The target is a VWA domain-containing protein from Treponema, possibly just one domain of it: MTKVLVVIDNSGSMFCLSKSDILESICRSIYLHEDIEADYYRWDTSITRIDYQNEELIKDVKGTANLGALVDFIEQQVVGNIILLTDGYIDGDKTDLNRILKENKEIKVRLVGVGADWNSVVSSQLFPPSFIAENKTWYIFNTLELDAALDSFLEV

The starting binder is a nanobody, numbered sequentially along its chain: QVQLVESGGGLVQAGGSLRLSCAASGFTFSGNNMAWYRQAPGKEREWVAAIHNGSGYARYADSVKGRFTISRDNAKNTVYLQMNSLKPEDTAVYYCNVLVEQPDGILKNYWGQGTQVTVSA

Here is the predicted structure of the unmutated complex.
Amino acid sequence: MTKVLVVIDNSGSMFCLSKSDILESICRSIYLHEDIEADYYRWDTSITRIDYQNEELIKDVKGTANLGALVDFIEQQVVGNIILLTDGYIDGDKTDLNRILKENKEIKVRLVGVGADWNSVVSSQLFPPSFIAENKTWYIFNTLELDAALDSFLEV
Amino acid sequence: QVQLVESGGGLVQAGGSLRLSCAASGFTFSGNNMAWYRQAPGKEREWVAAIHNGSGYARYADSVKGRFTISRDNAKNTVYLQMNSLKPEDTAVYYCNVLVEQPDGILKNYWGQGTQVTVSA
């Protein structure tokens, strides 16, 4: 069993019925995956662990996805396979995130884009060039590429 | 009610060693990763090391790799930082840290009061 941390962008742009349905489909596919053990988190002004089967994936909160909260979360993972589910509209200074990913080769982050309007350009700028060079060919995936994102954690 | 209490800091000559301890209470110690941070005067706090909750697997900042070792004793609810080959640039207040899930699921950072390490030339 490979442990995966599923981080769900709970910012305002994510409150759309079609994105909610997509998130539920993705999280169900991860939950049912026989080789993966997943923990689920909402990400907005803070990081909140959720019980996937008993809690909503997205709550209506007033705020944006706080990069500092995400950095703190990632920085304190010792070994981590992380799937970030987002529409890619992420504001803020990416310096700290770039630093921790450059410093730690044991953290694998894969972004799975949510929604037809997701922003792949801004999403790619979350990762430093050294992280991109060391994380094989694929680190950003669209919704239909979920299996490829999961398989990238299982590769040796 | 989470409490982290650091100890073991002090004044040491360059090339010397110190061992820091952090006694933890108020949460399930064996279920949480533990970390050390440090802050030099006039600088931002920086991450130093982290240790996995069960395996003893550890991760280090590039500036301390090969010189510092983080370890834990789950029976004593204590995390350690063994610091060898100390340099003047290691002078800082060292903080113990844990990210703990609250009853409502929110992850909250907790910090100790810190312990001063001073490395003289």
């Amino acid at each position: 069993m490979t442990k995966v941390l599923v981080v769900i962008d709970n910012s305002g742009s994510m409150f759309c019925l079609s994105k909610s349905d997509i998130l539920e489909s993705i999280c169900r596919s991860i939950y049912l995956h026989e080789d993966i053990e997943a923990d689920y988190y909402r990400w907005d002004t803070s990081i909140t662990r959720i019980d996937y089967q008993n809690e909503e994936l997205i709550k209506d909160v007033k705020g944006t996805a706080n990069l500092g909260a995400l950095v703190d979360f990632i920085e304190q993972q010792v070994v981590g396979n992380i799937i970030l589910l987002t529409d890619g509209y992420i504001d803020g200074d990416k310096t700290d995130l770039n630093r921790i990913l450059k410093e730690n080769k044991e953290i694998k982050v894969r972004l799975v884009g949510v929604g037809a309007d997701w922003n792949s350009v801004v999403s790619s700028q979350l990762f430093p060039p050294s992280f991109i060079a060391e994380n094989k060919t694929w680190y950003i995936f669209n919704t239909l590429e979920l299996d490829a994102a999961l398989d990238s954690f299982l590769e040796v | 009610q989470v409490q982290l209490v650091e100890s073991g800091g002090g004044l040491v000559q360059a090339g010397g060693s110190l061992r820091l301890s952090c006694a933890a209470s108020g949460f399930t110690f064996s279920g949480n990763n533990m970390a050390w941070y440090r802050q030099a005067p006039g600088k931002e706090r920086e991450w130093v090391a982290a240790i996995h909750n069960g395996s003893g697997y550890a991760r280090y900042a590039d500036s301390v790799k090969g010189r510092f070792t983080i370890s834990r004793d789950n029976a004593k609810n204590t995390v350690y930082l063994q610091m060898n080959s100390l340099k003047p640039e290691d002078t800082a207040v060292y903080y113990c840290n844990v990210l703990v899930e609250q009853p409502d699921g929110i992850l909250k950072n907790y910090w100790g009061q810190g312990t001063q390490v001073t490395v003289s030339a």

The site spans a target helix bearing D72, F73, E75 and Q76, the following loop through V78 and V79, and strand residues Y41, I47, T48 and R49. The binder's CDR3 pairs backbone to backbone with the I47–R49 strand, its CDR2 meets the loop, and CDR1, CDR3 and framework residues share the helix. All structures and binding effects here are computed, not measured.

The first mutant is H52E/R59W, in CDR2. Binder H52 rests against target V78, while R59 hydrogen-bonds to the backbone of target E75 and Q77 and touches N104. The mutant's predicted grip is looser than before. It has no reliable pose, so either substitution could be responsible.

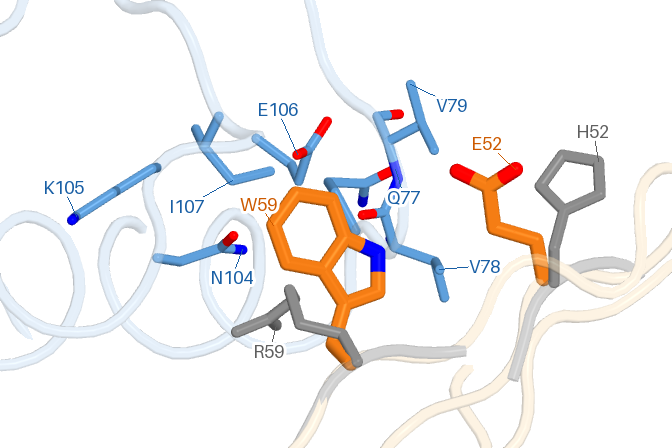
H52E/R59W overlaid on the parent's pose near target V78, V79 and N104, with old side chains gray, new ones orange and target residues blue. Only one of the repeated predictions is pictured each time, with dashes for its possible hydrogen bonds; the text counts only contacts that most of the models share.

R59H/G105T replaces the same arginine along with CDR3's G105, whose backbone hydrogen-bonds to that of target R49. This mutant is predicted to underperform the parent sequence. Its placement is uncertain, though a branched threonine may fit poorly where glycine pairs with the strand.

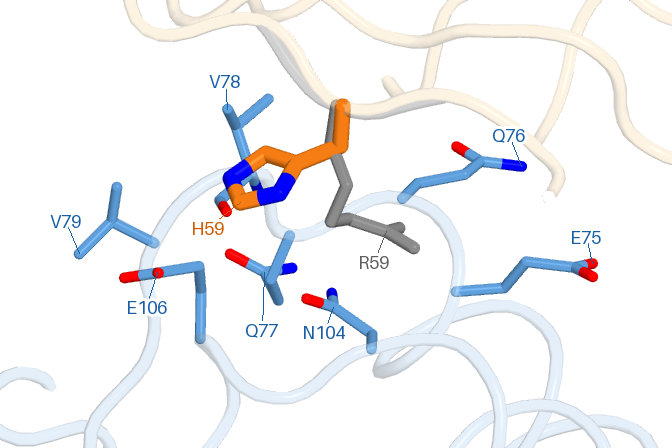
R59H overlaid on the parent's pose near target E75, Q77 and N104.

In I51V/N109Y, the binder's I51 only grazes target V78, whereas N109 in CDR3 hydrogen-bonds to target D72 and Q76. The computed verdict is an impaired binder. No dependable pose emerges. Tyrosine may be too large for asparagine's polar niche, but its effect is not isolated.

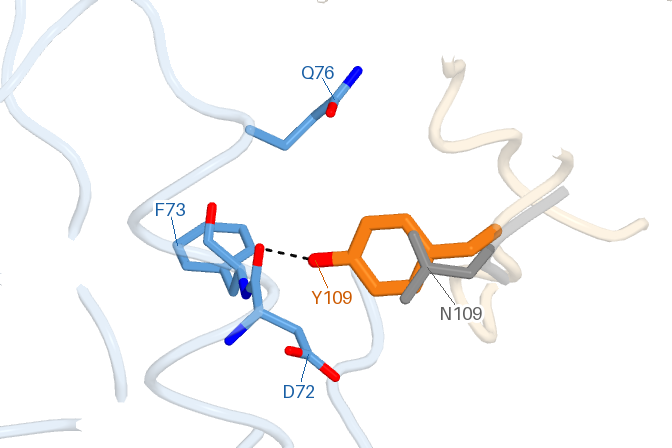
N109Y beside target D72, F73 and Q76.

A35V/I106V alters CDR1's A35, which has no consistent target contact, and CDR3's I106, which lies against target T48. In the prediction it looks like a better binder, and it becomes the parent sequence. V35 now reaches target Q76, V106 keeps the T48 contact, and binder R45 gains a salt bridge to target D72. Valine may fill a small gap beside the helix, though the two substitutions cannot be credited separately.

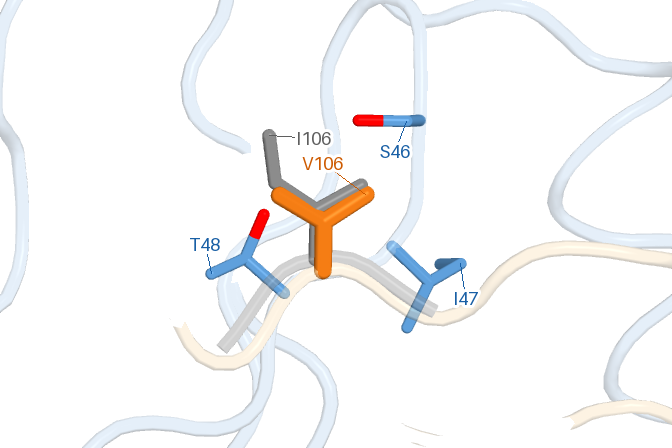
I106V beside target S46, I47 and T48.

Y57A shortens a CDR2 tyrosine that leans on target V79 and E106. The model flags it as probably far tighter, and it is carried forward. A57 merely brushes target V78, and binder N33 loses its own V78 contact. Lost contacts do not explain a gain, but perhaps the ring kept CDR2 from settling against the loop.

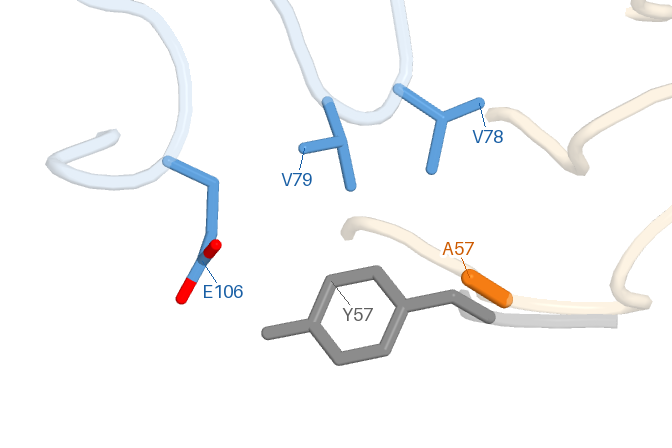
Y57A beside target V78, V79 and E106.

A50S adds a hydroxyl to a CDR2 residue that lightly touches target E75 and V78. Here the substitution lowers predicted binding. S50 hydrogen-bonds to the backbone of target E75, and binder N109 gains a bond to target Q76. These bonds may not repay the cost of stripping water from the hydroxyl.

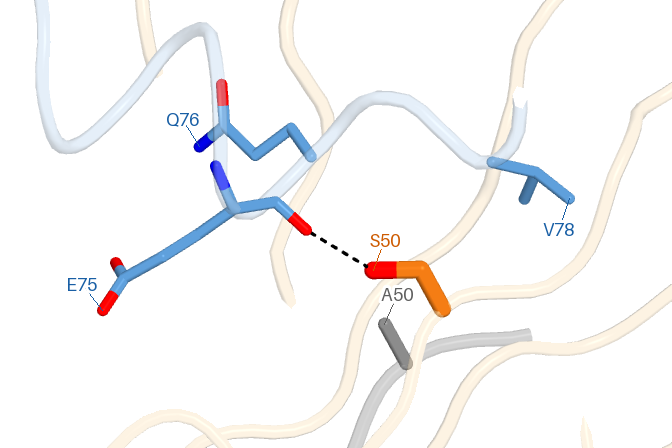
A50S beside target E75, Q76 and V78.

Next is R59W/G105P. Binder R59 now bonds to the backbone of target I74, E75 and Q77 and contacts V78, N104 and I107, while G105 still pairs with target R49. The computed grip is far looser than before, with no trustworthy pose. Proline has no backbone NH and could disrupt the strand pairing, and tryptophan could crowd the loop.

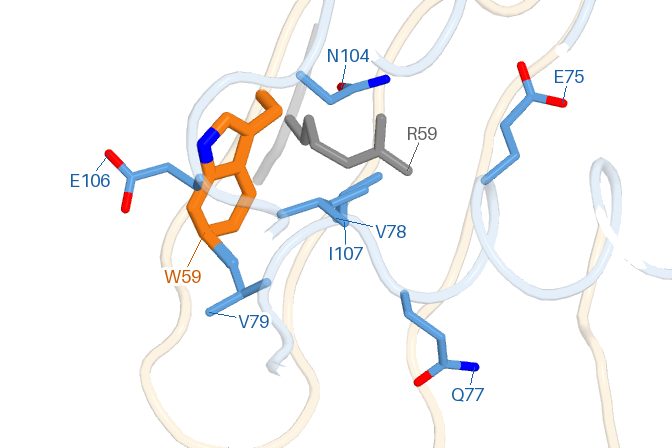
R59W beside target E75, Q77, V78 and N104.

V98H changes a CDR3 residue at the fringe of target Q76. The mutant is expected to bind less well than the parent sequence. H98 stays equally peripheral. Binder N33 and L99 gain contacts with target Q76 and D72 respectively, while R59 loses its bond to target I74. The cause is unclear, although histidine may shift its neighbours.

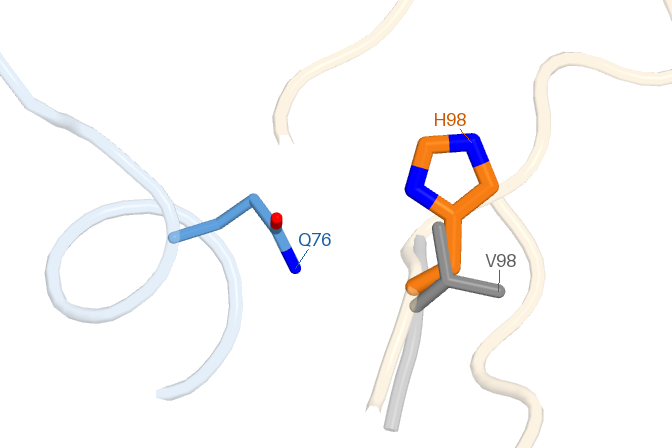
V98H beside target Q76.

I51F/V106Y puts aromatic rings in place of binder I51, which skims target V78, and V106, which sits on target T48. The predicted verdict is a severely impaired binder. F51 remains marginal, while Y106 contacts target S46 instead of T48. Losing that fit on the strand is one possible cause.

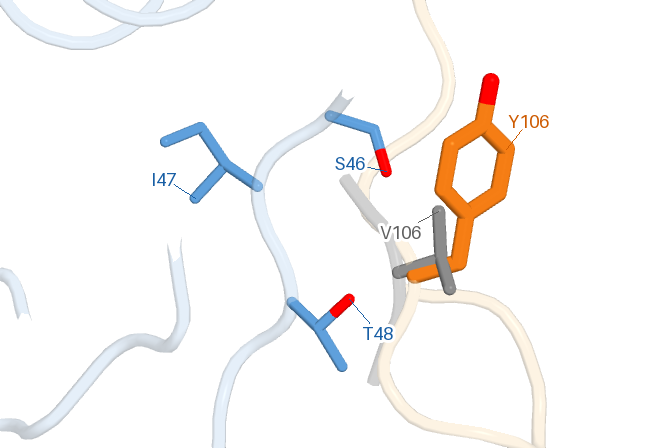
V106Y beside target S46, I47 and T48.

R59A removes the binder arginine's three backbone bonds and trims the side chain lying against target V78, N104 and I107. The modelled mutant looks like a better binder and becomes the parent sequence. A59 hardly reaches target V78 and N104, but the framework gains contacts: W47 with target I100, D62 with target E103, and K65 through a hydrogen bond to that glutamate's backbone. A small residue probably lets the framework approach this helix, which bulky tryptophan and histidine may not have allowed.

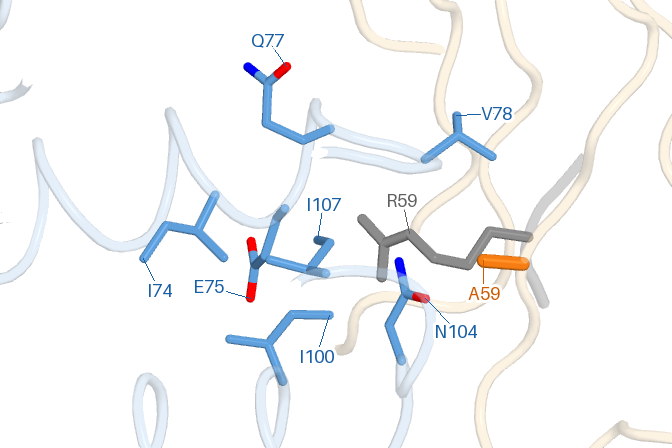
R59A beside target E75, V78, I100 and N104.

G105K/L107K changes both binder residues that pair with the target strand, G105 at R49 and L107 at I47. The leucine also nestles among target Y41, I47 and F73. The prediction flags this mutant as probably far looser, and it has no credible pose. K107 would bring charge into a hydrophobic patch and K105 would sit near the positive R49, so both are suspects.

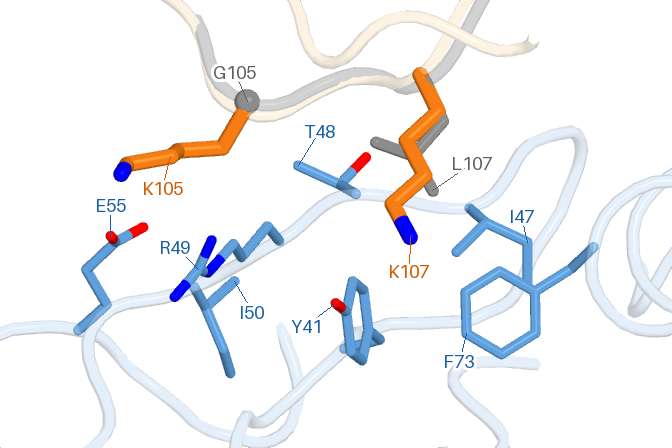
G105K/L107K overlaid on the parent's pose near target Y41, I47, R49 and F73.

A58S modifies a CDR2 residue in glancing contact with target V78. Here predicted binding holds about steady, and the parent sequence is kept. Serine makes the same faint contact, suggesting that the hydroxyl has little to offer or disturb.

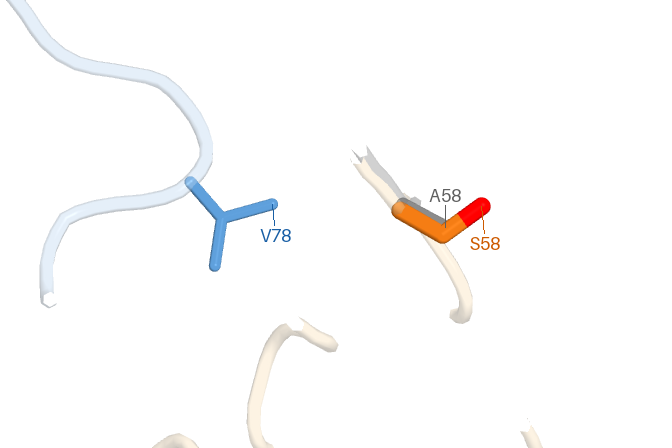
A58S beside target V78.

V35P/A58I replaces binder V35, which presses on target Q76, and the peripheral A58 next to target V78. The predicted grip is much looser than before. Both new residues keep those contacts, and binder N33 gains one with target Q76. However, binder W47 loses its bond to the backbone of target E75, H52 leaves target V78, and D62 leaves target E103. Proline may distort the binder strand supporting this face, though isoleucine could contribute.

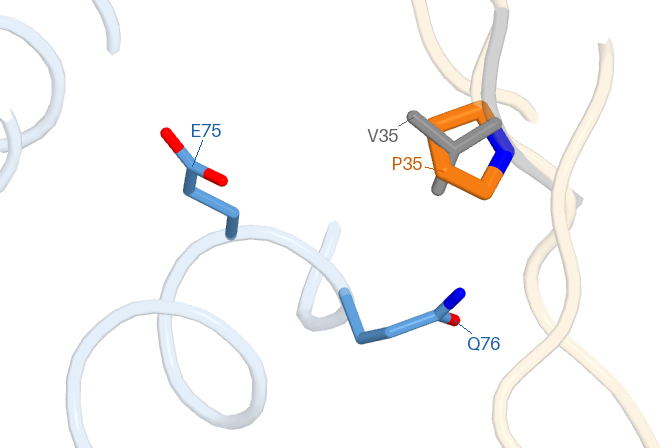
V35P beside target E75 and Q76.

V106Y now appears alone, replacing the binder valine on target T48. It is predicted to fall far short of the parent sequence. The ring again contacts target S46 instead, so it seems too large for the spot that valine and isoleucine occupy. This substitution could by itself account for the drop with I51F/V106Y.

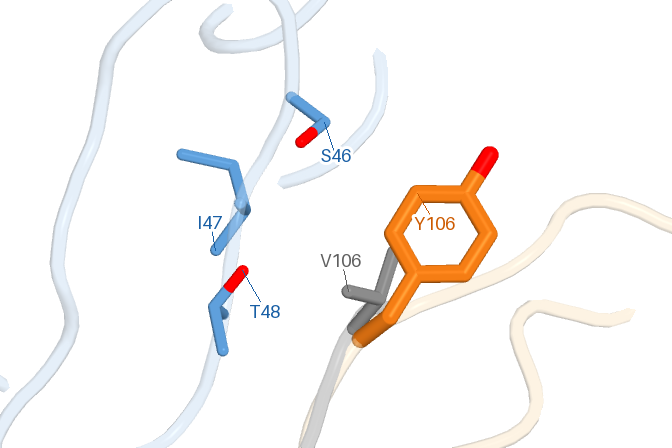
V106Y, as a single substitution, beside target S46, I47 and T48.

V106T keeps the shape of that binder valine on target T48 but swaps a methyl for a hydroxyl. The computed verdict is an impaired binder. T106 only brushes target S46, I47 and T48, which suggests that nonpolar character matters here as well as size.

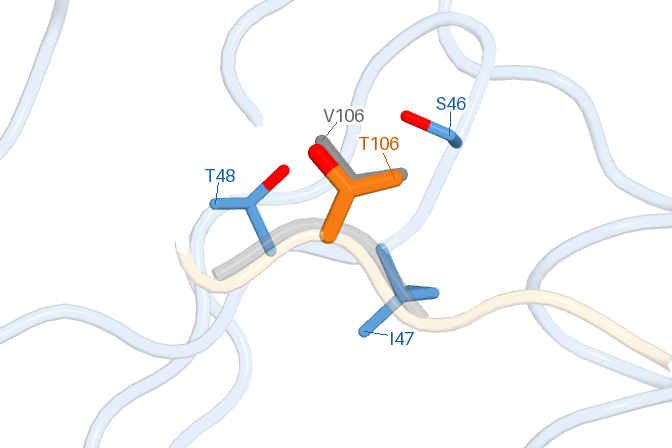
V106T beside target S46, I47 and T48.

The best design carries A35V/Y57A/R59A/I106V. Its modelled interface is confident, and it is predicted to bind far better than the start: QVQLVESGGGLVQAGGSLRLSCAASGFTFSGNNMVWYRQAPGKEREWVAAIHNGSGAAAYADSVKGRFTISRDNAKNTVYLQMNSLKPEDTAVYYCNVLVEQPDGVLKNYWGQGTQVTVSA

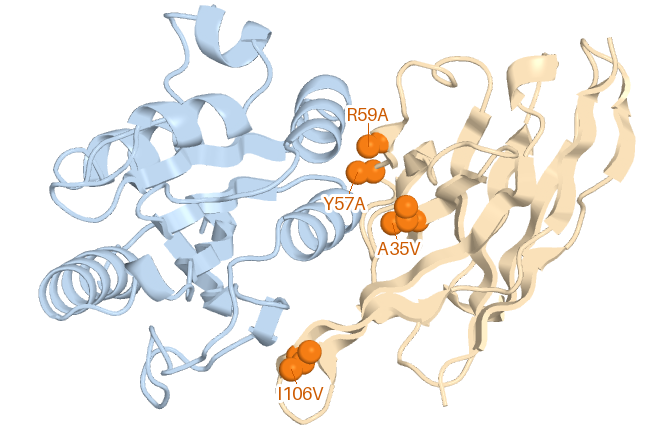
The final complex, with the target pale blue, the binder pale orange and side chains that differ from the start as orange spheres.

Along the target strand, the predictions favor a CDR3 that keeps its backbone pairing through G105 and L107. The binder's leucine covers the hydrophobic patch of target Y41, I47 and F73, a compact nonpolar residue at binder position 106 rests on target T48, and binder E101 offers a negative charge to target R49.

On the central helix, the favored design supplies hydrogen bonds from binder N33 and N97 to target Q76, from Y37 and W47 to target E75, and from N109 to target D72. Binder V35 and L99 add nonpolar contact around target Q76. Many of these residues were never varied, so their roles rest on the model alone.

At the target loop, the predictions favor keeping binder H52 on target V78, with alanine at binder positions 57 and 59. The small residue at 59 appears to let the framework reach target I100 and E103, even though binder D62 then lies near a like charge.

In the binder, the predictions argue against bulk at 57 and 59, tyrosine or threonine at 106, serine at 50 and histidine at 98. Less certainly, since these came only in pairs, they disfavor replacing G105, proline at 35, glutamate at 52, lysine at 107 and tyrosine at 109.